The surface this binder covers is a patch of β-strands and adjoining loops on the pyrimidine/purine nucleoside phosphorylase of Clostridioides difficile. It offers a cluster of aromatic rings, a strand with backbone available for hydrogen bonding, and charged side chains in the loops.

Target sequence: MSEFKNVTAVKKANVYFDGKVSSRVIILPNGERKTLGLMLPGEYTFSTREEEIMEMLAGSMDVKLPGSNEFVTYKEGQKFNVPSDSSFDLKVNEVVDYCCSYIAD

Starting nanobody: QVQLVESGGGMVQPGGSLRLSCAASGFTIDDYAMSWVRRAPGKGPEWVSTIYAGEGALSYADSVKGRFTISRDNAKNTLYLQMNSLKPEDTALYYCTASSDRGSGDRLEAMDYWGQGTQVTVSS

Modelled complex:
């Protein structure tokens, strides 16, 4: 079971889509920001400012990345990158748990 | 003093593009669910799109998905709507709105602030 130790947790959650998606920002000791999130079943679109690495912690979902015409399934243990200043579409068919990391240019 | 000021409307041929802007003052747009709502002639308001506070979650009405793109520039405190492949059915007065209910997107009654609107007319 993976864990982050000695983190700053931002108390106020991010809440989207009438509560179907929510996330918590954490700050690692080295200053790195991550978000830990939960998604209920649904279809969602997210935009990016920074490049993101999405890590699947539980469940599975179908993802259409920028520049692709196809949805690809990602499940627990898999990761994918989303380019900065873009967007991606999700089809979430079960409860999904994820960790999002941000890469500054 | 909260203000939302839309601009960028105009007349364009079917298939054309327009980019709407909404300059916000009196609050930080990154803290609100920001939306576009349109009112076509003879019809009630129709929700178009929302960008949520935080990590940039987006939603679109089915009628505009794939053609319209909502975005924001937090440094300029400005919301945008890029409208491509415009159709006569897109003719409407377009409003910028803000909701303090950060989880609510398409619920018109949750929208606390409304701009005056900018007219978009799609006609040959």
């Amino acid at each position: 079971m993976s864990e982050f130790k000695n983190v700053t947790a931002v108390k106020k959650a991010n809440v989207y889509f009438d509560g179907k998606v929510s996330s918590r920002v954490i700050i690692l000791p080295n200053g790195e920001r991550k978000t830990l999130g939960l998604m209920l079943p649904g279809e969602y679109t997210f935009s990016t400012r920074e490049e993101e690495i999405m890590e699947m912690l539980a469940g599975s979902m179908d993802v259409k990345l920028p520049g692709s015409n196809e949805f690809v399934t990602y499940k627990e243990g898999q990761k994918f990158n989303v380019p900065s200043d873009s967007s991606f579409d999700l089809k979430v068919n079960e409860v999904v748990d994820y960790c999002c990391s941000y890469i500054a240019d | 003093q909260v203000q939302l000021v839309e601009s960028g409307g105009g007349m364009v041929q079917p298939g054309g593009s327009l980019r709407l802007s909404c300059a916000a003052s009196g609050f930080t747009i990154d803290d609100y669910a920001m939306s576009w709502v349109r009112r076509a002639p003879g019809k009630g308001p129709e929700w178009v799109s929302t960008i949520y506070a935080g990590e940039g979650a987006l939603s679109y009405a089915d009628s505009v998905k794939g053609r319209f793109t909502i975005s924001r520039d937090n440094a300029k405190n400005t919301l945008y709507l890029q409208m491509n492949s415009l159709k006569p059915e897109d003719t409407a007065l377009y409003y910028c709105t803000a909701s303090s209910d950060r989880g609510s997107g398409d619920r018109l009654e949750a929208m606390d602030y409304w701009g005056q609107g900018t007219q978009v007319t799609v006609s040959s």

The binder's CDR2 loop lies against target Y16, F17 and the strand from T45 to S47, while CDR3 meets target K12, A13 and D18. All structures and effects on binding here are computed estimates, and none has been measured. Each design is made by mutating the best design so far.

## Design 1: A57→F and G103→Y

Does a design with A57→F in CDR2 and G103→Y in CDR3 bind less well than the starting nanobody?

Prediction: No, about as well. F57 keeps alanine's aromatic neighbours and adds target V21 and Y44. Y103 rests on target V15 but gives up glycine's backbone hydrogen bond to target D18. Gains and losses may cancel, and neither mutation is kept.

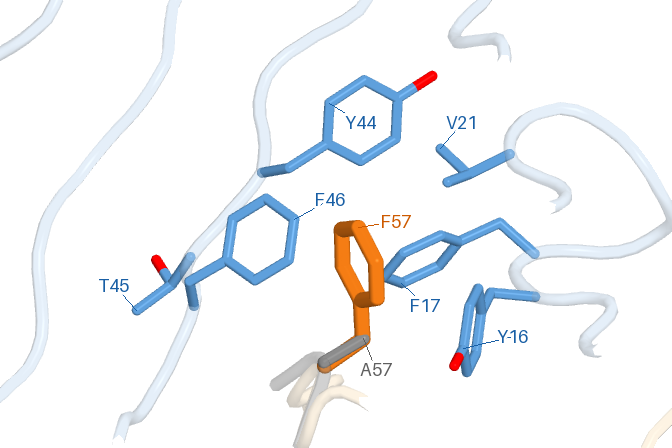
A57→F near target Y16, F17 and F46, with the old side chain gray, the new one orange and target residues blue. Throughout, dashed lines are the polar contacts of just the one model drawn; the discussion ignores those that don't recur across predictions.

## Design 2: G54→Y and E55→R

With G54→Y and E55→R in CDR2, does binding match, exceed or fall short of the start?

Prediction: It falls short. R55 forms a salt bridge with target E52 and a hydrogen bond to target Y102, but loses the backbone bond to target Y16. Y54 only grazes target N14. Neither mutation can be blamed alone.

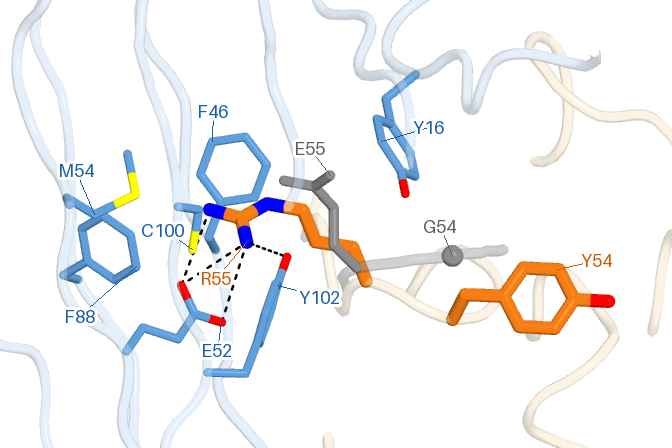
G54→Y and E55→R, with target Y16, F46, E52 and Y102.

## Design 3: D30→Y

True or false: would D30→Y in CDR1 favor binding?

Prediction: False; it would disfavor it. Aspartate pairs with target R49, whereas tyrosine finds no lasting partner. The binder shifts, and its E55 leaves target Y16, suggesting that the salt bridge helps position the starting design.

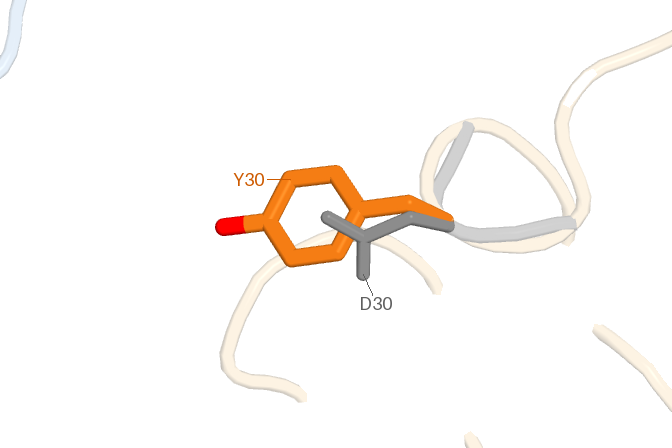
D30→Y, with the old binder laid onto the new pose and no target residue near enough to draw.

## Design 4: E55→I

Would E55→I be expected to raise or lower binding?

Prediction: Lower it, most likely. Isoleucine retains a backbone bond to target Y16 but no longer lies against its ring. The binder moves, and its G56 loses its hydrogen bonds to target S47. A branched, nonpolar side chain seems ill suited here.

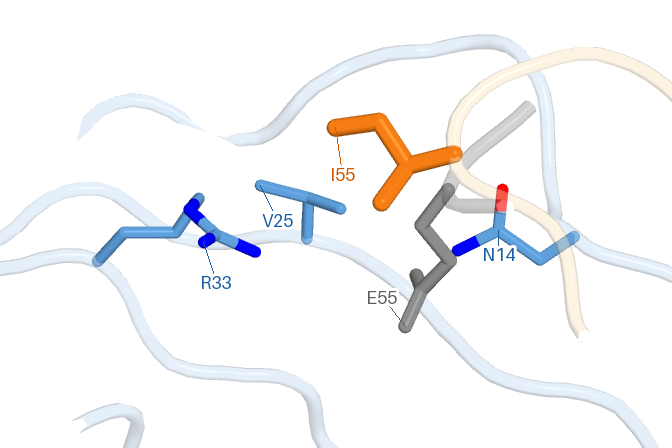
E55→I near target N14, V25 and R33, with the old binder laid onto the new pose.

## Design 5: R102→G

Is R102→G in CDR3 worth pursuing for binding?

Prediction: No, it should bind worse. Despite their like charges, the arginine lies against target K12, and it also bonds to the backbone of target A13. Glycine merely brushes target V15. Those lost contacts apparently outweigh the repulsion.

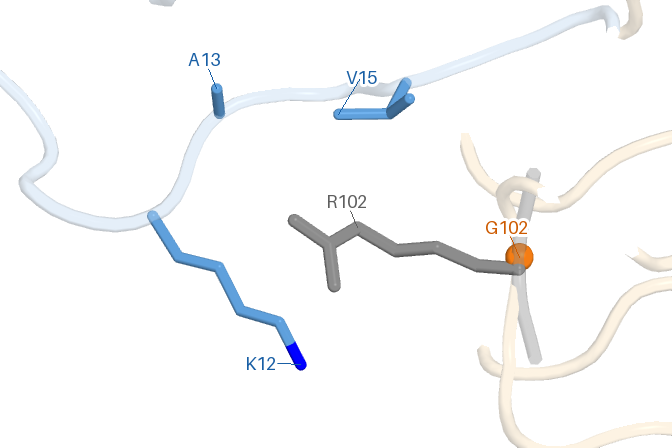
R102→G beside target K12, A13 and V15.

## Design 6: G54→Y and D106→Y

How do G54→Y in CDR2 and D106→Y in CDR3 change affinity?

Prediction: They probably raise it slightly. Y54 settles against target N14, which glycine hardly reaches. Y106 replaces a negative charge near target D18 with packing and a hydrogen bond, and binder S104 also bonds to that aspartate. Relief of repulsion may help, though either mutation could be responsible. Both are carried forward in the best design so far.

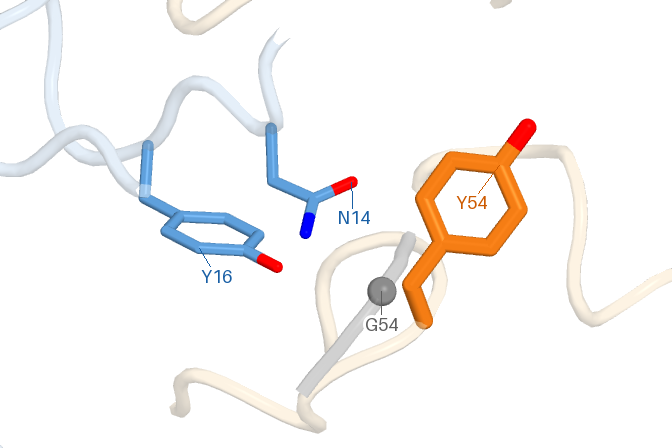
G54→Y beside target N14 and Y16.

## Design 7: Y54→Q and Y106→I

Does a design with Y54→Q and Y106→I bind less well than the best design so far?

Prediction: Yes, less well. Q54 only skims target N14. I106 cannot supply tyrosine's hydrogen bond and leaves target D18, as do binder S104 and R107. Simply having no charge at binder position 106 may be insufficient, although the other mutation clouds that reading.

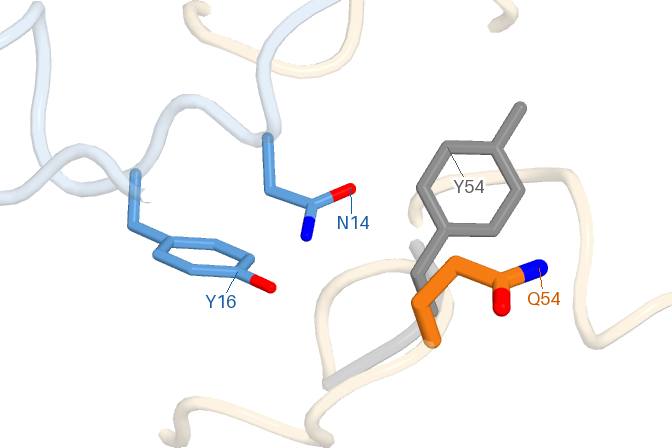
Y54→Q beside target N14 and Y16.

## Design 8: S59→M

With S59→M in CDR2, does binding match, exceed or fall short of the best design so far?

Prediction: It exceeds it. Serine scarcely reaches target F17, while the longer methionine lies against the ring, plausibly covering nonpolar surface. Binder Y52 gains a bond to the backbone of target F17, though binder Y54 loses its packing with target N14. M59 is carried forward.

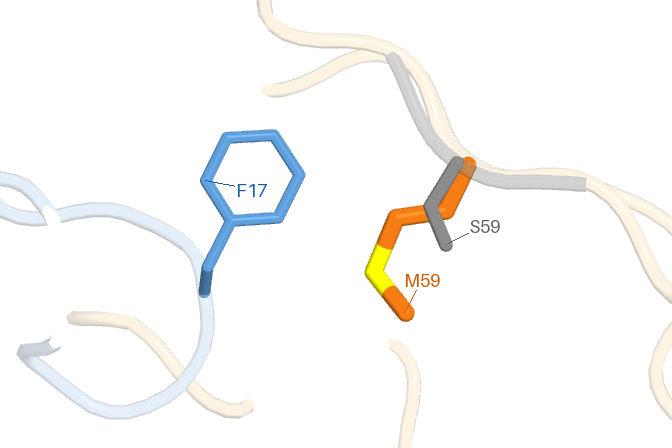
S59→M beside target F17.

## Design 9: E55→H

True or false: would E55→H favor binding?

Prediction: False; binding would be about the same. Histidine preserves the contacts with target Y16, adds target F46, and exchanges a hydrogen bond to target S23 for one to target E52. Another polar side chain can apparently serve, but E55 stays.

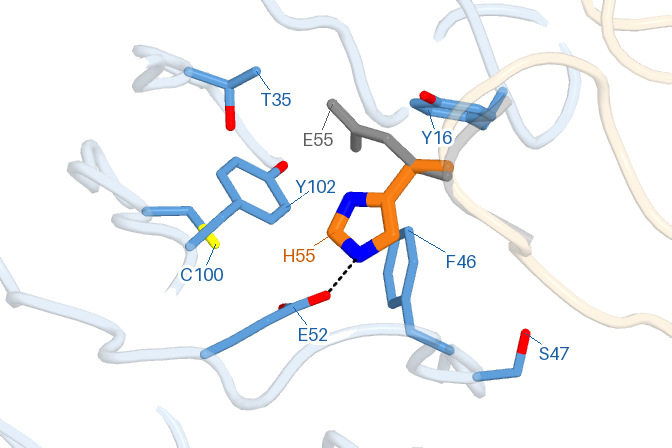
E55→H among target Y16, F46 and E52.

## Design 10: E55→R and Y106→G

Would E55→R with Y106→G be expected to raise or lower binding?

Prediction: Lower it, most likely. R55 again reaches target E52 and Y102, giving up target S23. G106 loses tyrosine's hold on target D18, and binder S104 lets go too. Either mutation could carry the cost.

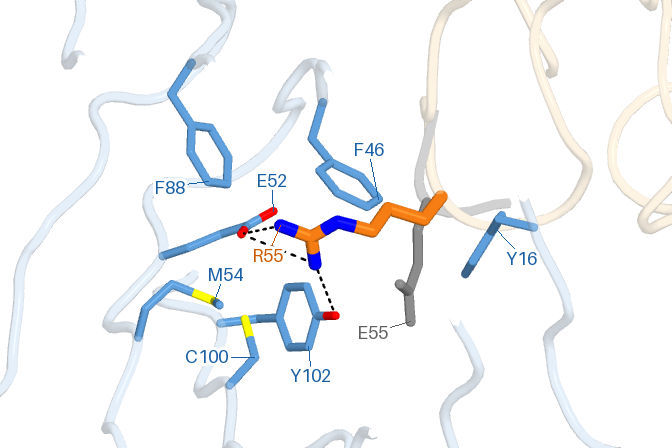
E55→R among target Y16, F46, E52 and Y102.

## Design 11: L58→M

Is L58→M in CDR2 worth pursuing?

Prediction: No, it should bind far worse. Methionine keeps leucine's backbone bond to target T45 and its packing with target T45 and S47, even adding target F46 and S87. Binder E55 loses its backbone bond to target Y16, but the contacts hardly explain so large a drop.

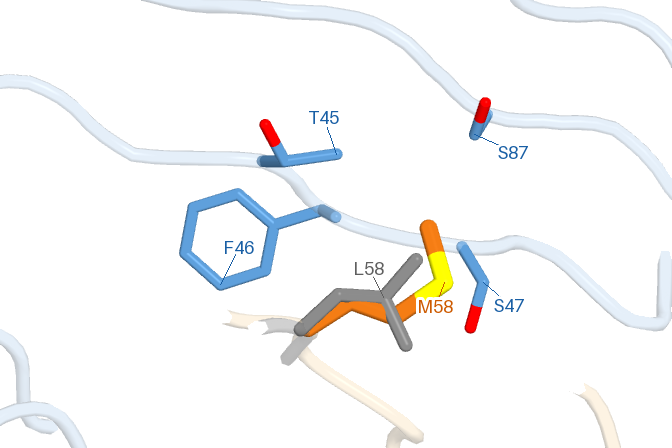
L58→M against target T45, F46, S47 and S87.

## Design 12: M59→K

How does M59→K change affinity?

Prediction: It probably leaves it unchanged. However, the binder sits differently: in place of methionine's contact with target F17, lysine pairs with target E50, near the positive target R33. This says little about whether lysine suits the original site, and M59 stays.

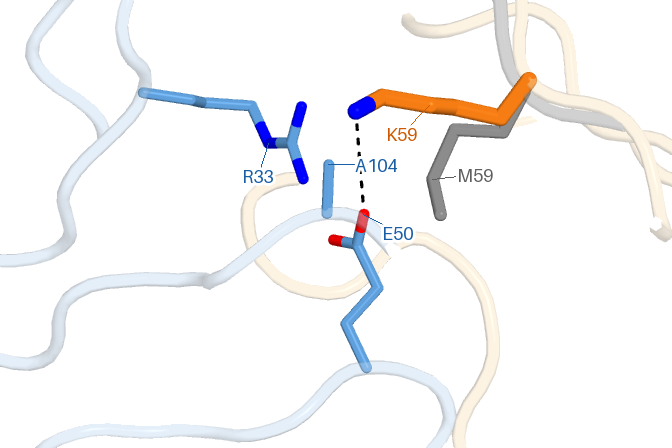
M59→K near target R33 and E50, with the old binder laid onto the new pose.

## Design 13: G56→Y

Does a design with G56→Y in CDR2 bind less well than the best design so far?

Prediction: No, it should bind better. Tyrosine preserves glycine's backbone bonds to target S47 and lays a side chain against that residue. Binder Y54 regains target N14, while binder E55 gains contacts with target Y16 and F46. The ring may help seat the whole loop, and Y56 is carried forward.

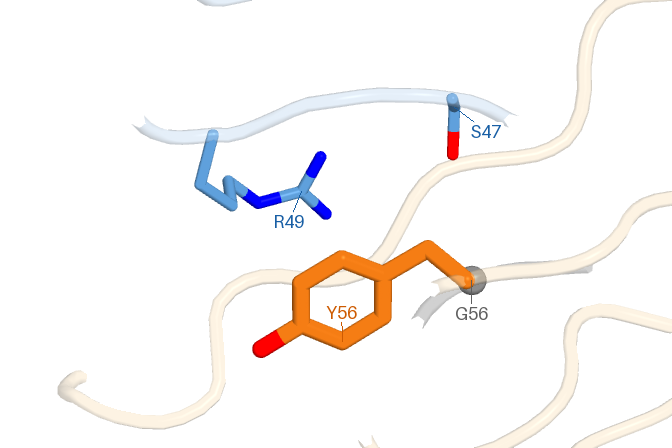
G56→Y beside target S47 and R49.

## Design 14: L58→I

With L58→I, does binding match, exceed or fall short of the best design so far?

Prediction: It roughly matches it. Isoleucine reproduces leucine's backbone bond to target T45 and its packing with target T45 and S47. Unlike methionine, both are branched, so shape may matter here. L58 stays.

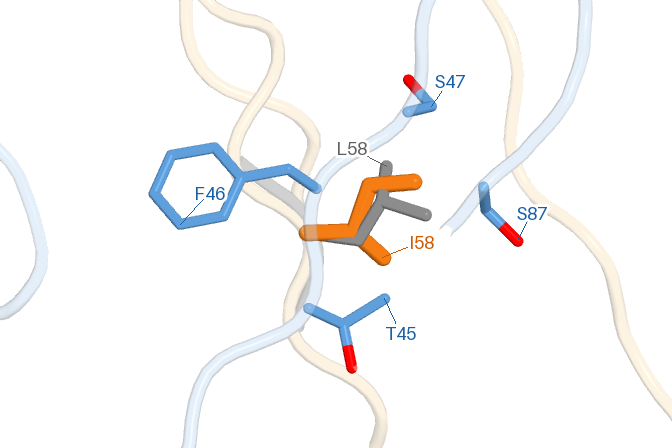
L58→I against target T45, F46, S47 and S87.

## Design 15: Y54→F and R107→H

True or false: would Y54→F in CDR2 with R107→H in CDR3 favor binding?

Prediction: False; the pair would disfavor it. F54 still rests on target N14, while H107 offers target D18 a hydrogen bond in place of arginine's salt bridge. The lost charge is a plausible cause, but tyrosine's hydroxyl also disappears, as does binder A53's backbone bond to target Y16.

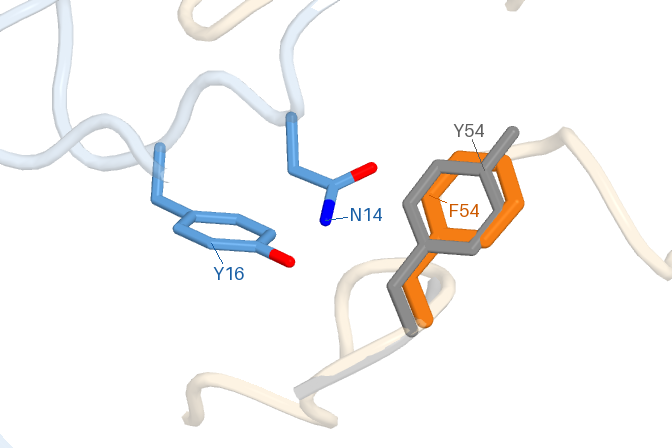
Y54→F beside target N14 and Y16.

## Design 16: Y54→T and S104→H

Would Y54→T in CDR2 with S104→H in CDR3 be expected to raise or lower binding?

Prediction: Lower it greatly, most likely. T54 adds a hydrogen bond to the packing with target N14, and H104 adds packing to the bond with target D18. Elsewhere, binder Y52 and E55 lose hydrogen bonds to target F17 and Y16, respectively. The loops may fit less well, but the contacts leave the size of the loss unexplained.

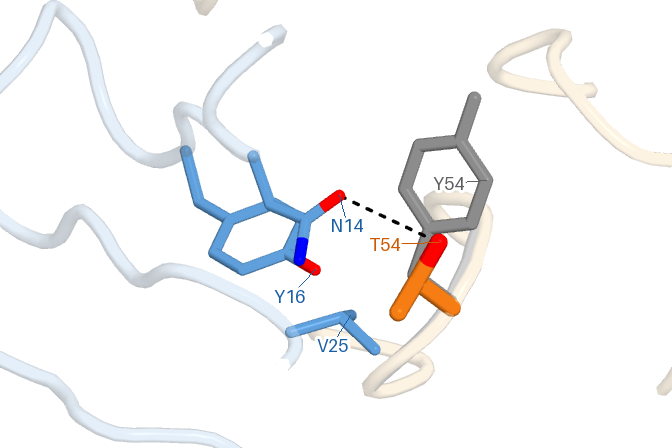
Y54→T near target N14, Y16 and V25.

## Design 17: M59→Q

Is M59→Q worth pursuing?

Prediction: Not for binding, which should be about unchanged. Glutamine lies against target F17 as methionine does, although binder Y52 loses its bond to that residue's backbone. Reach may matter more than a wholly nonpolar side chain. M59 stays.

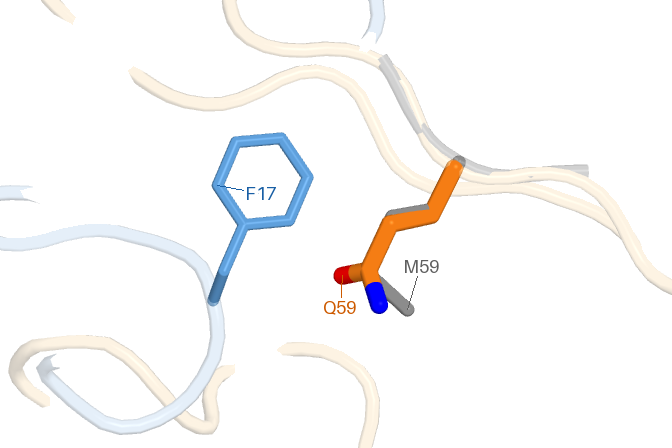
M59→Q beside target F17.

## Design 18: L58→S

How does L58→S change affinity?

Prediction: It probably lowers it sharply. Serine keeps the backbone pairing with target T45 and adds a side-chain hydrogen bond, but loses leucine's packing against target T45 and S47. Binder A53 and E55 also lose bonds to target Y16. A small polar group seems unable to replace leucine's bulk.

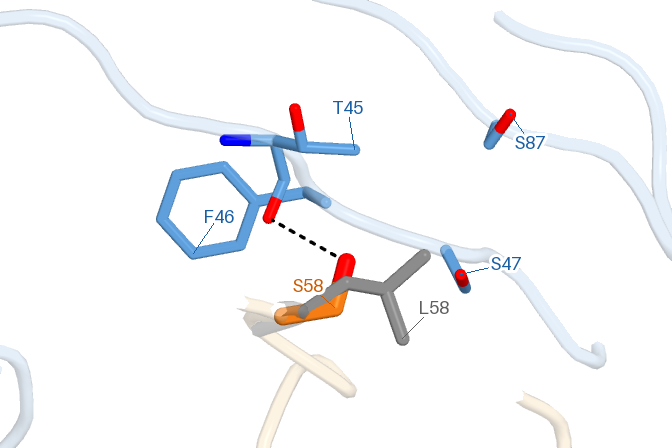
L58→S near target T45, F46, S47 and S87.

## What this target wants

The best overall is design 13, which carries G54→Y, G56→Y, S59→M and D106→Y. It is predicted to bind far better than the start, through a confidently modelled interface.

Final sequence: QVQLVESGGGMVQPGGSLRLSCAASGFTIDDYAMSWVRRAPGKGPEWVSTIYAYEYALMYADSVKGRFTISRDNAKNTLYLQMNSLKPEDTALYYCTASSDRGSGYRLEAMDYWGQGTQVTVSS

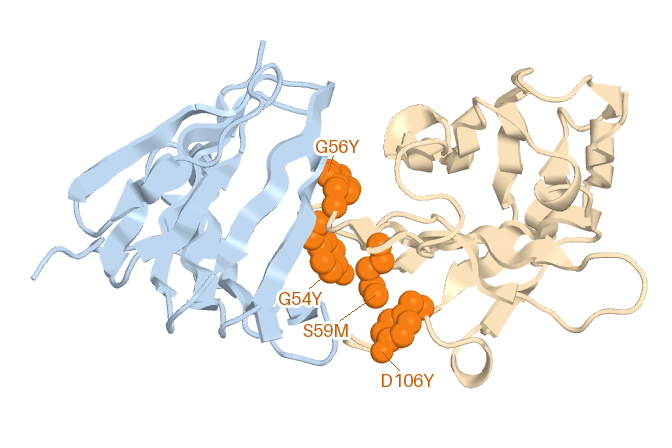
The final complex, with the target pale blue, the binder pale orange and side chains that differ from the start as orange spheres.

The predictions favor a CDR2 whose backbone pairs with target S47 and T45 through binder positions 56 and 58. Tyrosine suits 56, and 58 does best with branched, nonpolar leucine or isoleucine. Binder Y52 and A57 meet the target's aromatic cluster, position 59 benefits from enough length to reach target F17, and position 55 accepts polar glutamate or histidine. Tyrosine at binder position 54 covers target N14, though its contribution is never isolated.

In CDR3, the predictions favor keeping binder R102 against target K12 and A13, and surrounding target D18 with hydrogen bonds and positive charge from binder G103, S104, Y106 and R107. The evidence for that group comes only from paired mutations.

The predictions argue against methionine or serine at binder position 58, isoleucine and possibly arginine at 55, glycine at 102, and tyrosine at 30. They also caution against trusting added contacts alone, since a side chain can touch more of the target while predicted binding falls.